The target is pyrroloquinoline quinone biosynthesis protein PqqD from Paenibacillus wynnii.

Target sequence: MIISDKIKRKPGLDLTQMDGEWILLDADLCVVTRLNETGGRIVELLDQELTPGELAERLASEYEITLEQAQADLKRYLSTLSEAGLLDKRYEG

Starting nanobody (VHH), numbered sequentially along the chain: QVQLVQSGGGLVQAGGSLRLSCAASVRLSDLSIIGWYRQAPGKQRELVADIIDGLIIRYADSGKGRFTISRDNAKNTVYLQMNRLKPEDTAVYYCHARDRARRDDQAWGQGTQVTVSS

This is the structural model for those sequences.
Amino acid sequence: MIISDKIKRKPGLDLTQMDGEWILLDADLCVVTRLNETGGRIVELLDQELTPGELAERLASEYEITLEQAQADLKRYLSTLSEAGLLDKRYEG
Amino acid sequence: QVQLVQSGGGLVQAGGSLRLSCAASVRLSDLSIIGWYRQAPGKQRELVADIIDGLIIRYADSGKGRFTISRDNAKNTVYLQMNRLKPEDTAVYYCHARDRARRDDQAWGQGTQVTVSS
């Protein structure tokens, strides 16, 4: 049971970066997921449990964009990642 | 209520190709998920491929490298291109969608038979 606003990616994902895209293997479900560069980087960072604020700060720094833009981009990607079942359910709350 | 109308399918020899089409009664941007499932006799319905929020594409491992999902937003239509078909791809294929707004509701197409002979 997780009692914080931290987020973490689903356990057991294998990540590979190819030709500007990310390929995620979910061996439990036998599914291959294709993400763009930004989406894949977010999943890579979520190997650690992070708050949305911490994640937005890292994206803003790495991509040299404003925090406001990083927060907007992140909101969209997290929603999509949750819908795709790529976030750890124990942290989704 | 989202309605999904499928076309395509049929009988094809192993190694052949088919393209399935699915027209939605709403704009594809109104759907959080749109894609394809299949069900062989005596088996559970399983994911083939889908597009999530127009951003993420998933493929079942069994069709990886042979199947491609695509969309034509102007026609509110999603396609499944299936190449190098194998007899084990024989199944009823269903278009599937979920409304973006807040949906536990799912929509399913009527189903189309794909039969791959050896």

All structures here are computer models, and every effect on binding is predicted from them rather than measured.

## Design 1: I52K

In the starting nanobody, I52 of CDR2 rests against E83 and A84 on a target helix, and the edit replaces it with lysine. The design comes out far behind in the prediction. The model finds no reliable placement for it on the target. Although lysine could in principle pair with E83, the site probably needs a nonpolar group against A84 and the carbon atoms of E83, where a charge would be costly to shield from water. The starting sequence remains the parent.

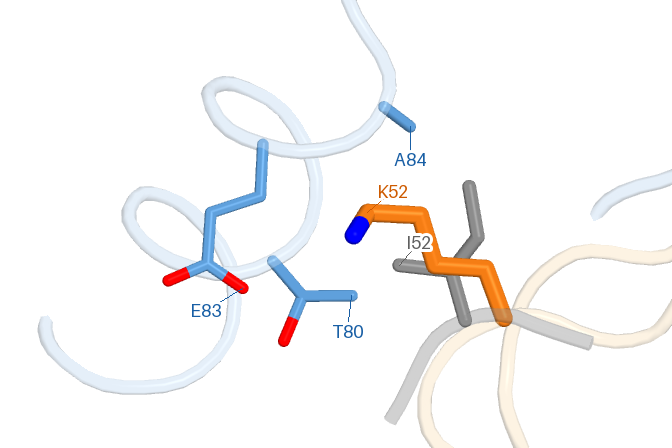
I52K beside target T80, E83 and A84, with the old side chain in gray, the new one in orange and target residues in blue. Each close-up shows one of several predicted models, with close polar atoms joined by dashes; a bond that most other predictions lack is treated as absent in the text.

## Design 2: L55Y

Tyrosine replaces L55, a CDR2 residue lying against target R76 and T80. The predicted effect is about neutral, and leucine stays. Y55 only grazes target R34 and T80. Giving up the leucine's packing at so little cost suggests that it contributes little.

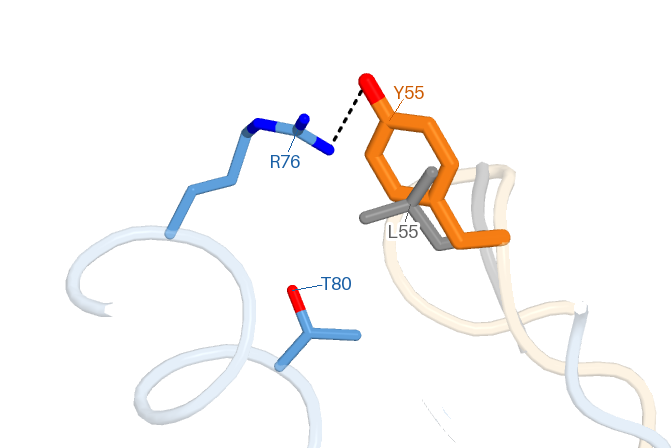
L55Y with target R76 and T80.

## Design 3: I52V, I57T, Y59R and D104G

Three of these edits fall in CDR2. Binder I52 touches target E83 and A84, while I57 and Y59 form backbone hydrogen bonds with R34 and V32, respectively, on a target strand. Y59 also leans on R34. The remaining edit replaces D104 in CDR3, which has no lasting contact with the target.

The combination is a better predicted binder and becomes the parent. V52 keeps the helix contacts and adds target T80. T57 and R59 preserve the backbone pairing, and R59 lies against target V32, although its charge sits near the like charge of target R34. G104 still makes no steady contact. Elsewhere, binder S32, L47 and R58 gain packing against target E83, V31 and A84, respectively, while binder I56 loses touch with target L81 and A84. The smaller valine may let the loop settle differently on the helix, but no single edit can be credited.

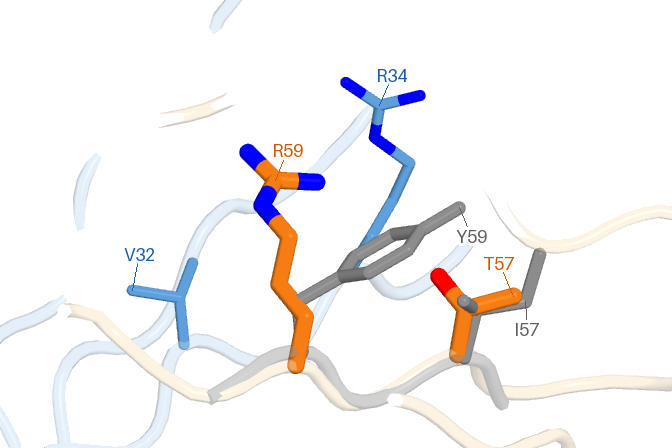
Y59R and I57T alongside target V32 and R34.

## Design 4: R58T

R58 in CDR2 spans the target's strand and helix, touching T33 and A84 and hydrogen bonding to the A84 backbone. Shortening it to threonine has a strongly negative predicted effect, so the parent keeps arginine. No dependable complex emerges. Threonine is probably too short to lie across the strand and still reach the helix.

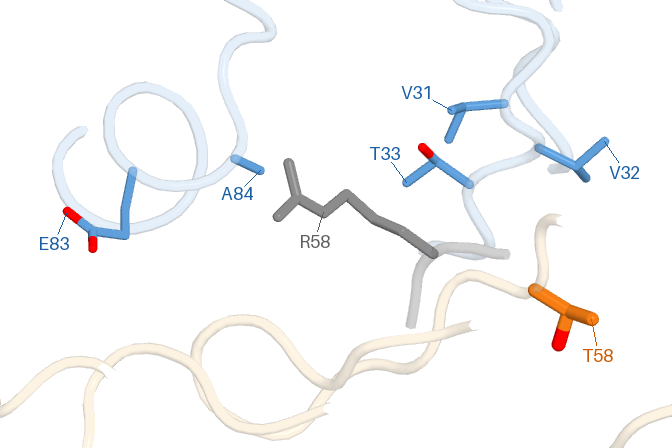
R58T laid onto the parent's pose, with target V31, V32, T33, E83 and A84.

## Design 5: I33T, D53I, I56F and R98D

These edits involve every CDR. In the parent, binder I33 touches target E83 and binder R98 forms a salt bridge with it. Binder D53 hydrogen bonds to target T80, and binder I56 sits against target L35 and T80.

The result is a much poorer predicted binder, with no convincing bound arrangement, and none of the edits is kept. R98D puts a negative charge where E83 had a positive partner, D53I removes a hydrogen-bonding group, I56F may crowd its site, and I33T reduces nonpolar surface. Any of these could contribute, and their effects cannot be separated.

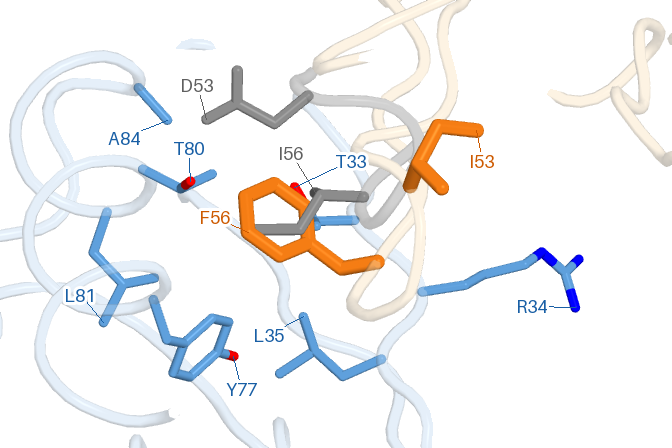
I56F and D53I among target residues including L35, Y77, T80 and A84.

## Design 6: V52T

Binder V52 lies against T80, E83 and A84 of the target helix. Threonine has nearly the same shape, with a hydroxyl in place of one methyl group. In the prediction this design falls far behind the parent, and valine is retained.

T52 touches the same residues, but its neighbours shift. Binder R58 loses both its packing and its hydrogen bond at target A84, and binder L55 leaves target R76, while binder I56 picks up target L81 and A84. A poorly satisfied hydroxyl against the helix is a likely cause. Together with I52K, this points to a need for nonpolar character at position 52.

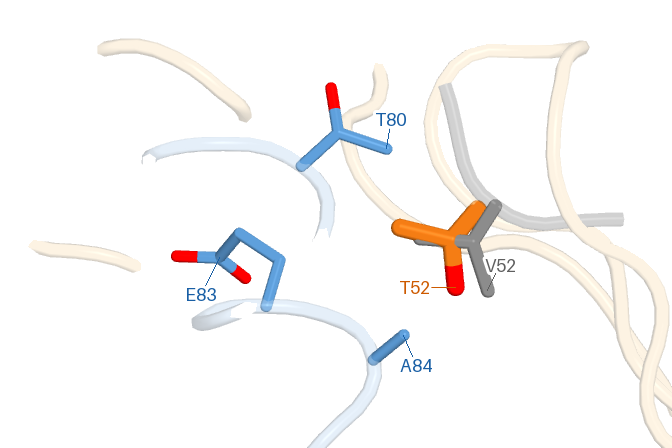
V52T against target T80, E83 and A84.

## Design 7: S32R

S32 in CDR1 touches target E83 and forms a hydrogen bond with it. With arginine in its place, the design comes out ahead in the prediction and becomes the parent. R32 forms a salt bridge with E83, still rests against it, and reaches target S79 with a hydrogen bond. Binder I56 also regains contact with target A84. The long, positive side chain seems well matched to this polar stretch of helix, complementing the acid while engaging a residue one turn away.

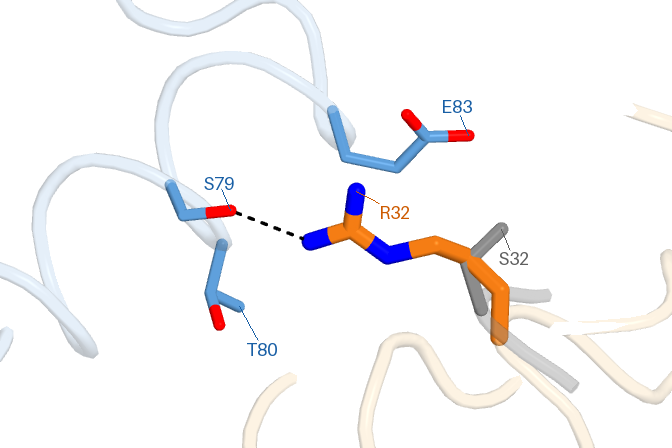
S32R with target S79, T80 and E83.

## Design 8: I33R

The next CDR1 residue, I33, also lies against target E83, and here it too becomes arginine. The prediction puts the design about level with the parent, which keeps isoleucine. Binder R33 maintains the packing and adds a salt bridge to E83. Since that glutamate already pairs with binder R32 and R98, another positive partner may gain too little to outweigh the crowding of like charges.

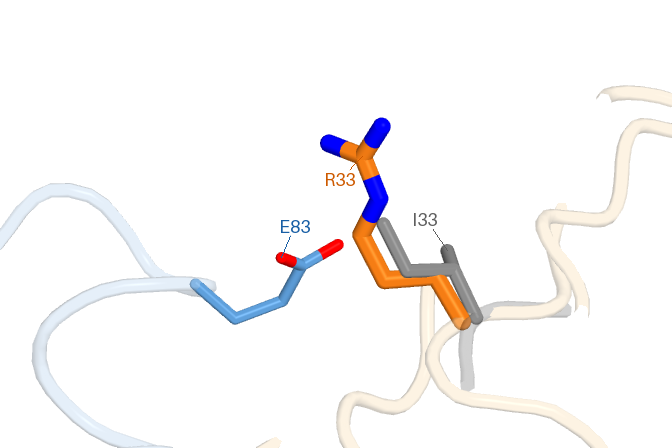
I33R next to target E83.

## Design 9: D53N

D53 in CDR2 sits against target T80 and hydrogen bonds to it. Asparagine preserves its size while removing the charge. The predicted effect is large and negative, and aspartate stays.

N53 makes the same kinds of contact with T80, so the local picture does not explain the drop. Farther off, binder R98 loses its salt bridge to target E83, binder R32 its hydrogen bond to target S79, and binder I56 its contact with target A84. One possibility is that the aspartate's charge helps to position the binder's arginines around the helix.

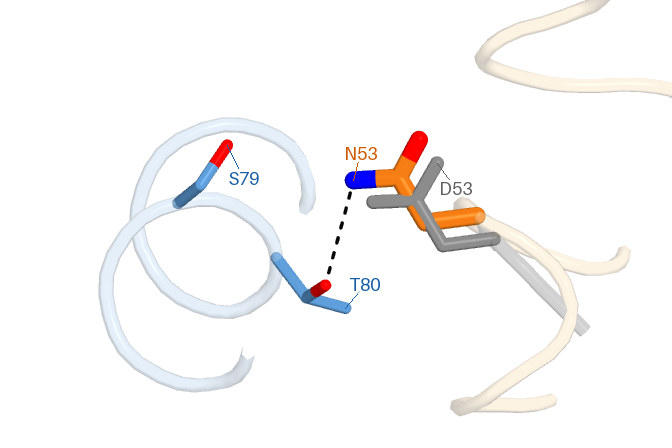
D53N beside target S79 and T80.

## Design 10: I56S

I56 in CDR2 fits between L35 on the target strand and T80 and A84 on the helix. Exchanging it for serine gives a far poorer predicted binder, and the edit is dropped. The model cannot settle on a bound position. A small polar residue would probably leave this largely hydrophobic groove unfilled.

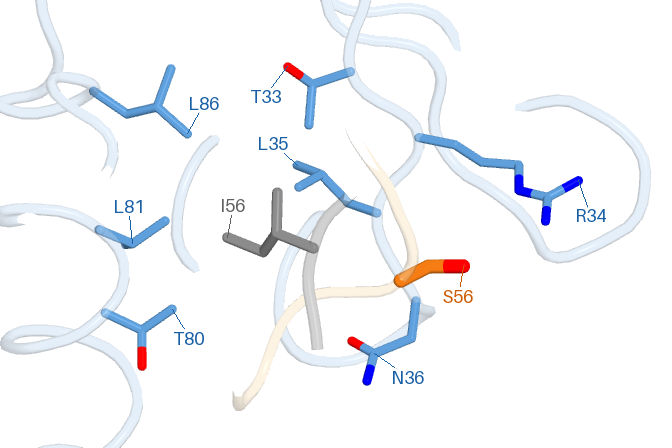
I56S with nearby target residues including L35, T80, L81 and L86.

## Design 11: L55A

In the current parent, binder L55 touches target R76, Y77 and T80, and alanine trims its side chain to a methyl group. Predicted binding is essentially unchanged, so the parent stands. A55 gives up those contacts and merely brushes target R34. As with tyrosine, the packing at this position appears dispensable, in contrast to that of neighbouring I56.

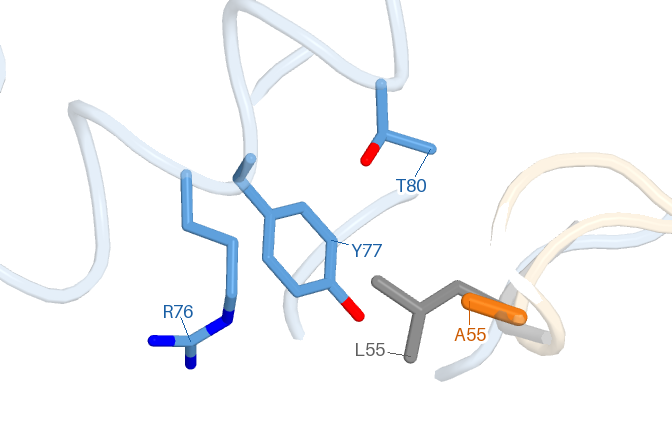
L55A with target R76, Y77 and T80.

## Design 12: I33T, T57S, R58Y and R59K

This design alters binder I33, which touches target E83, together with the CDR2 segment running along the target strand. There, T57 and R59 pair through their backbones with target R34 and V32, and R58 contacts target T33 and A84.

The design lands well behind the parent in the prediction, by a large margin, and is set aside. It has no trustworthy docked structure. Serine and lysine can in principle preserve backbone pairing, so the loss of R58 is a natural suspect, given the result of R58T. The other edits cannot be excluded.

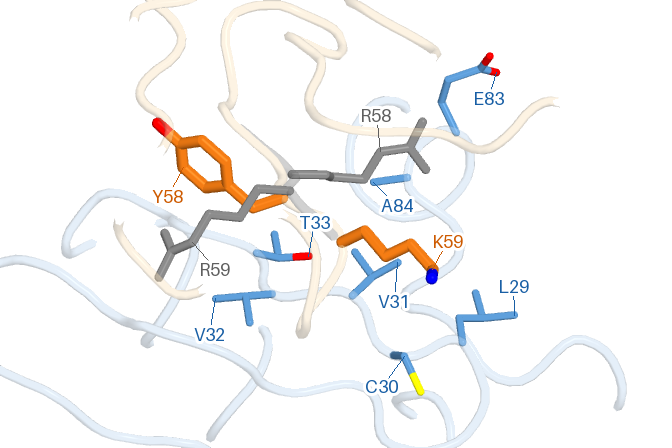
R58Y and R59K laid onto the parent's pose, near target residues including V31, V32, T33 and A84.

## Design 13: R59H

Histidine replaces binder R59, which lies against target V32 and shares a backbone hydrogen bond with it. The design is neither a better nor a poorer predicted binder, and arginine is carried forward. H59 keeps the hydrogen bond, but neither it nor framework residue D61 now packs against V32. The useful interaction at position 59 is probably the main-chain one, which tyrosine, arginine and histidine all supply.

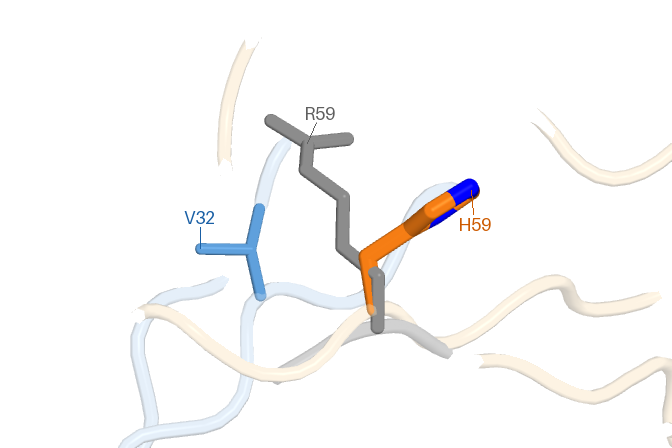
R59H beside target V32.

## Design 14: R58F

Binder R58, with its packing against target T33 and A84 and its hydrogen bond to the A84 backbone, becomes phenylalanine. The predicted effect is strongly negative, and the parent is unchanged. The nanobody has no well-defined place on the target. A large, flat side chain does not stand in for arginine here, which suggests that flexible reach or the charged, hydrogen-bonding tip matters beyond bulk.

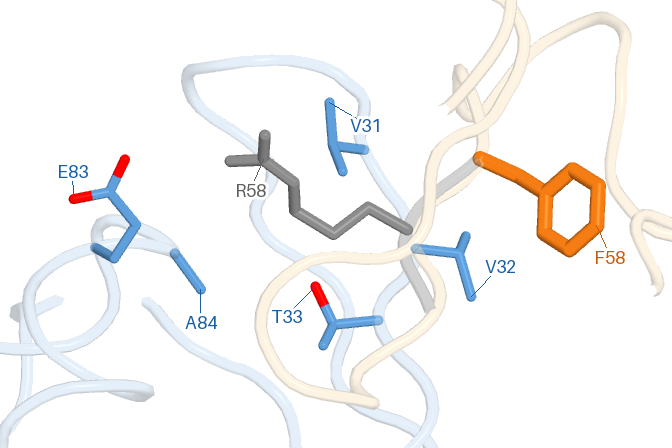
R58F superimposed on the parent's pose, with target V31, V32, T33, E83 and A84.

## Design 15: D53G, I56Q, T57N and R98K

In the parent, binder D53 hydrogen bonds to target T80, and binder I56 nestles against target L35, T80 and A84. Binder T57 pairs with the backbone of target R34, and binder R98 forms a salt bridge with target E83.

Changing them together yields a much poorer predicted binder whose placement is uncertain, and all four edits are discarded. D53G removes the negative charge and I56Q puts a polar group in the groove, echoing the single edits D53N and I56S. Either could account for the loss, and the design says little about T57N or R98K individually.

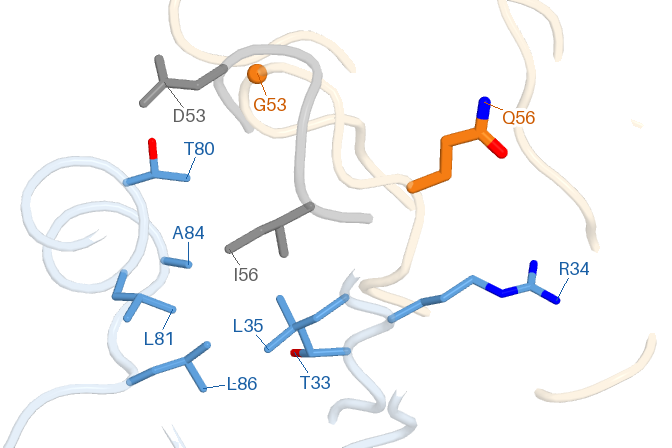
I56Q and D53G laid onto the parent's pose, among target residues including L35, T80, L81 and A84.

## Design 16: R32H

Binder R32 forms a salt bridge with target E83 and a hydrogen bond with target S79. With histidine there, the design comes out far behind in the prediction, so arginine remains. H32 still touches E83 but makes neither polar interaction, and binder I56 loses contact with target A84. Histidine is shorter and mostly uncharged at neutral pH, which supports the idea that arginine's advantage lies in its charge and reach.

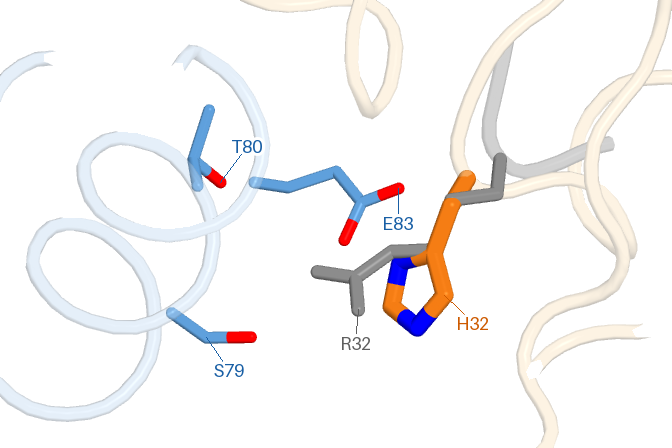
R32H with target S79, T80 and E83.

## Design 17: I56L

Binder I56 contacts target L35, T80 and A84. Leucine has the same volume, with its branch one carbon farther from the backbone. The predicted effect is positive, and this design becomes the parent.

L56 retains those contacts and adds target T33, while binder R58 gains packing against target V31. Moving the branch probably lets the side chain fit the groove between strand and helix more closely without giving up any hydrophobic character.

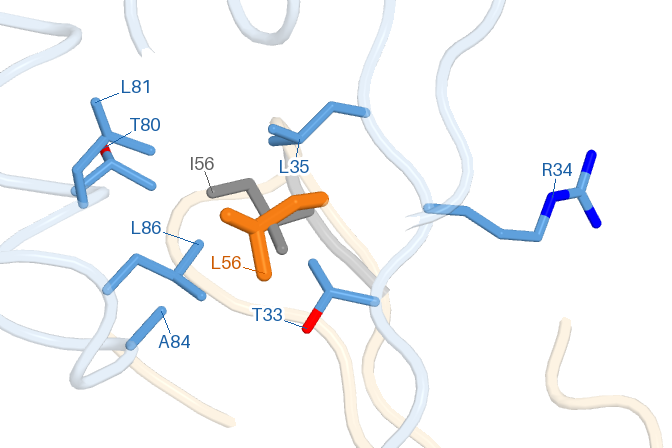
I56L among target residues including T33, L35, T80 and A84.

## Design 18: R58G

Binder R58 now lies across target V31, T33 and A84, and glycine removes its side chain altogether. The prediction places this design far behind the parent, which keeps R58. No credible complex is found. The likely cost is the lost bridge from strand to helix, perhaps compounded by extra flexibility in a segment that pairs with the target backbone.

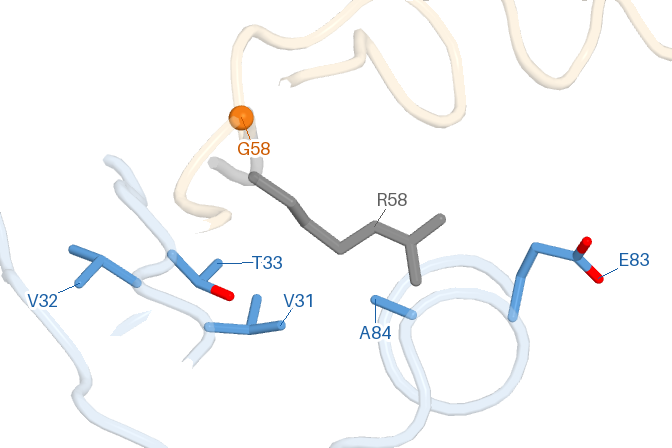
R58G overlaid on the parent's pose, with target V31, V32, T33, E83 and A84.

## Design 19: L55W

Tryptophan replaces binder L55, which in this parent touches only target T80. The design comes out about even in the prediction, and the edit is not adopted. W55 spreads over target L35, N36, G39, Y77 and T80 and hydrogen bonds to T80. These contacts do not explain the unchanged result, though the cost of fixing a large ring in place may offset what it gains.

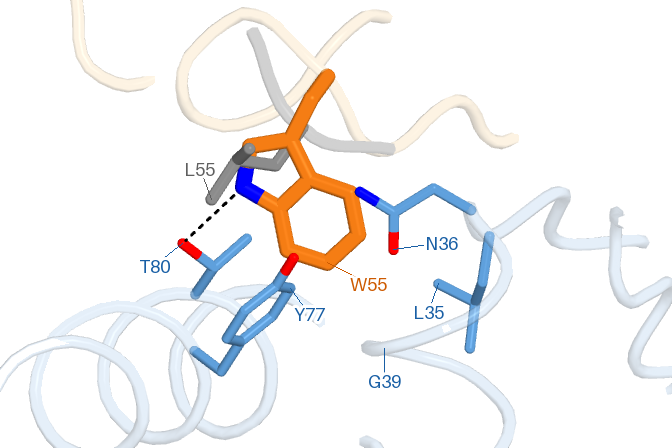
L55W against target L35, N36, G39, Y77 and T80.

## The best design and what the target favors

Design 17 is the best overall and a far better predicted binder than the starting nanobody, with a confidently modelled interface. It carries S32R, I52V, I56L, I57T, Y59R and D104G.

Final sequence: QVQLVQSGGGLVQAGGSLRLSCAASVRLSDLRIIGWYRQAPGKQRELVADIVDGLLTRRADSGKGRFTISRDNAKNTVYLQMNRLKPEDTAVYYCHARDRARRGDQAWGQGTQVTVSS

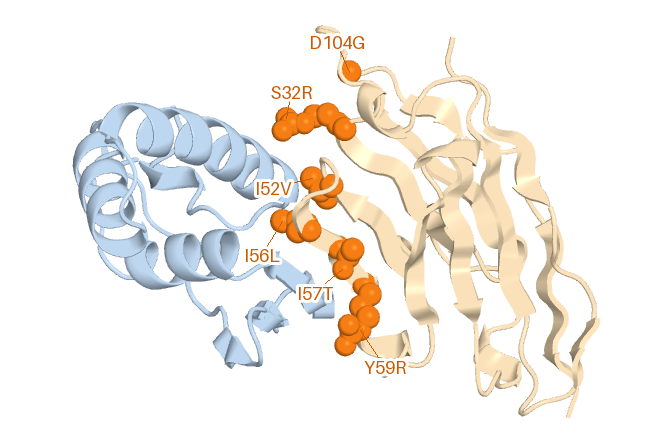
The whole final complex, with the target in pale blue, the binder in pale orange and the side chains that differ from the start as orange spheres.

The predictions favor a binder that pairs with the target strand at C30 to R34 while gripping the helix at S79 to A84. The strand is held by the backbones of binder T57, R59 and D61. Side chains can vary at 57 and 59 without breaking that pairing, so the main-chain geometry appears to be the feature to preserve.

Between strand and helix, the predictions favor an aliphatic residue at binder position 56, with leucine ahead of isoleucine and serine far behind. They also favor arginine at 58, where threonine, phenylalanine and glycine each bring a large predicted loss.

Against the helix, the preferred binder residues are a nonpolar valine or isoleucine at 52, aspartate at 53 beside target T80, and arginine at 32 to reach target S79 and E83. Binder R98 also pairs with E83 and is reasonable to keep, although it is never edited alone.

The edits to avoid are those that make 52 or 56 polar, neutralize 53, or take arginine from 32 or 58. Even close matches in shape, such as V52T and D53N, are costly in the prediction. Binder position 55 tolerates side chains from alanine to tryptophan, but neither broader contact there nor another salt bridge from position 33 improves predicted binding.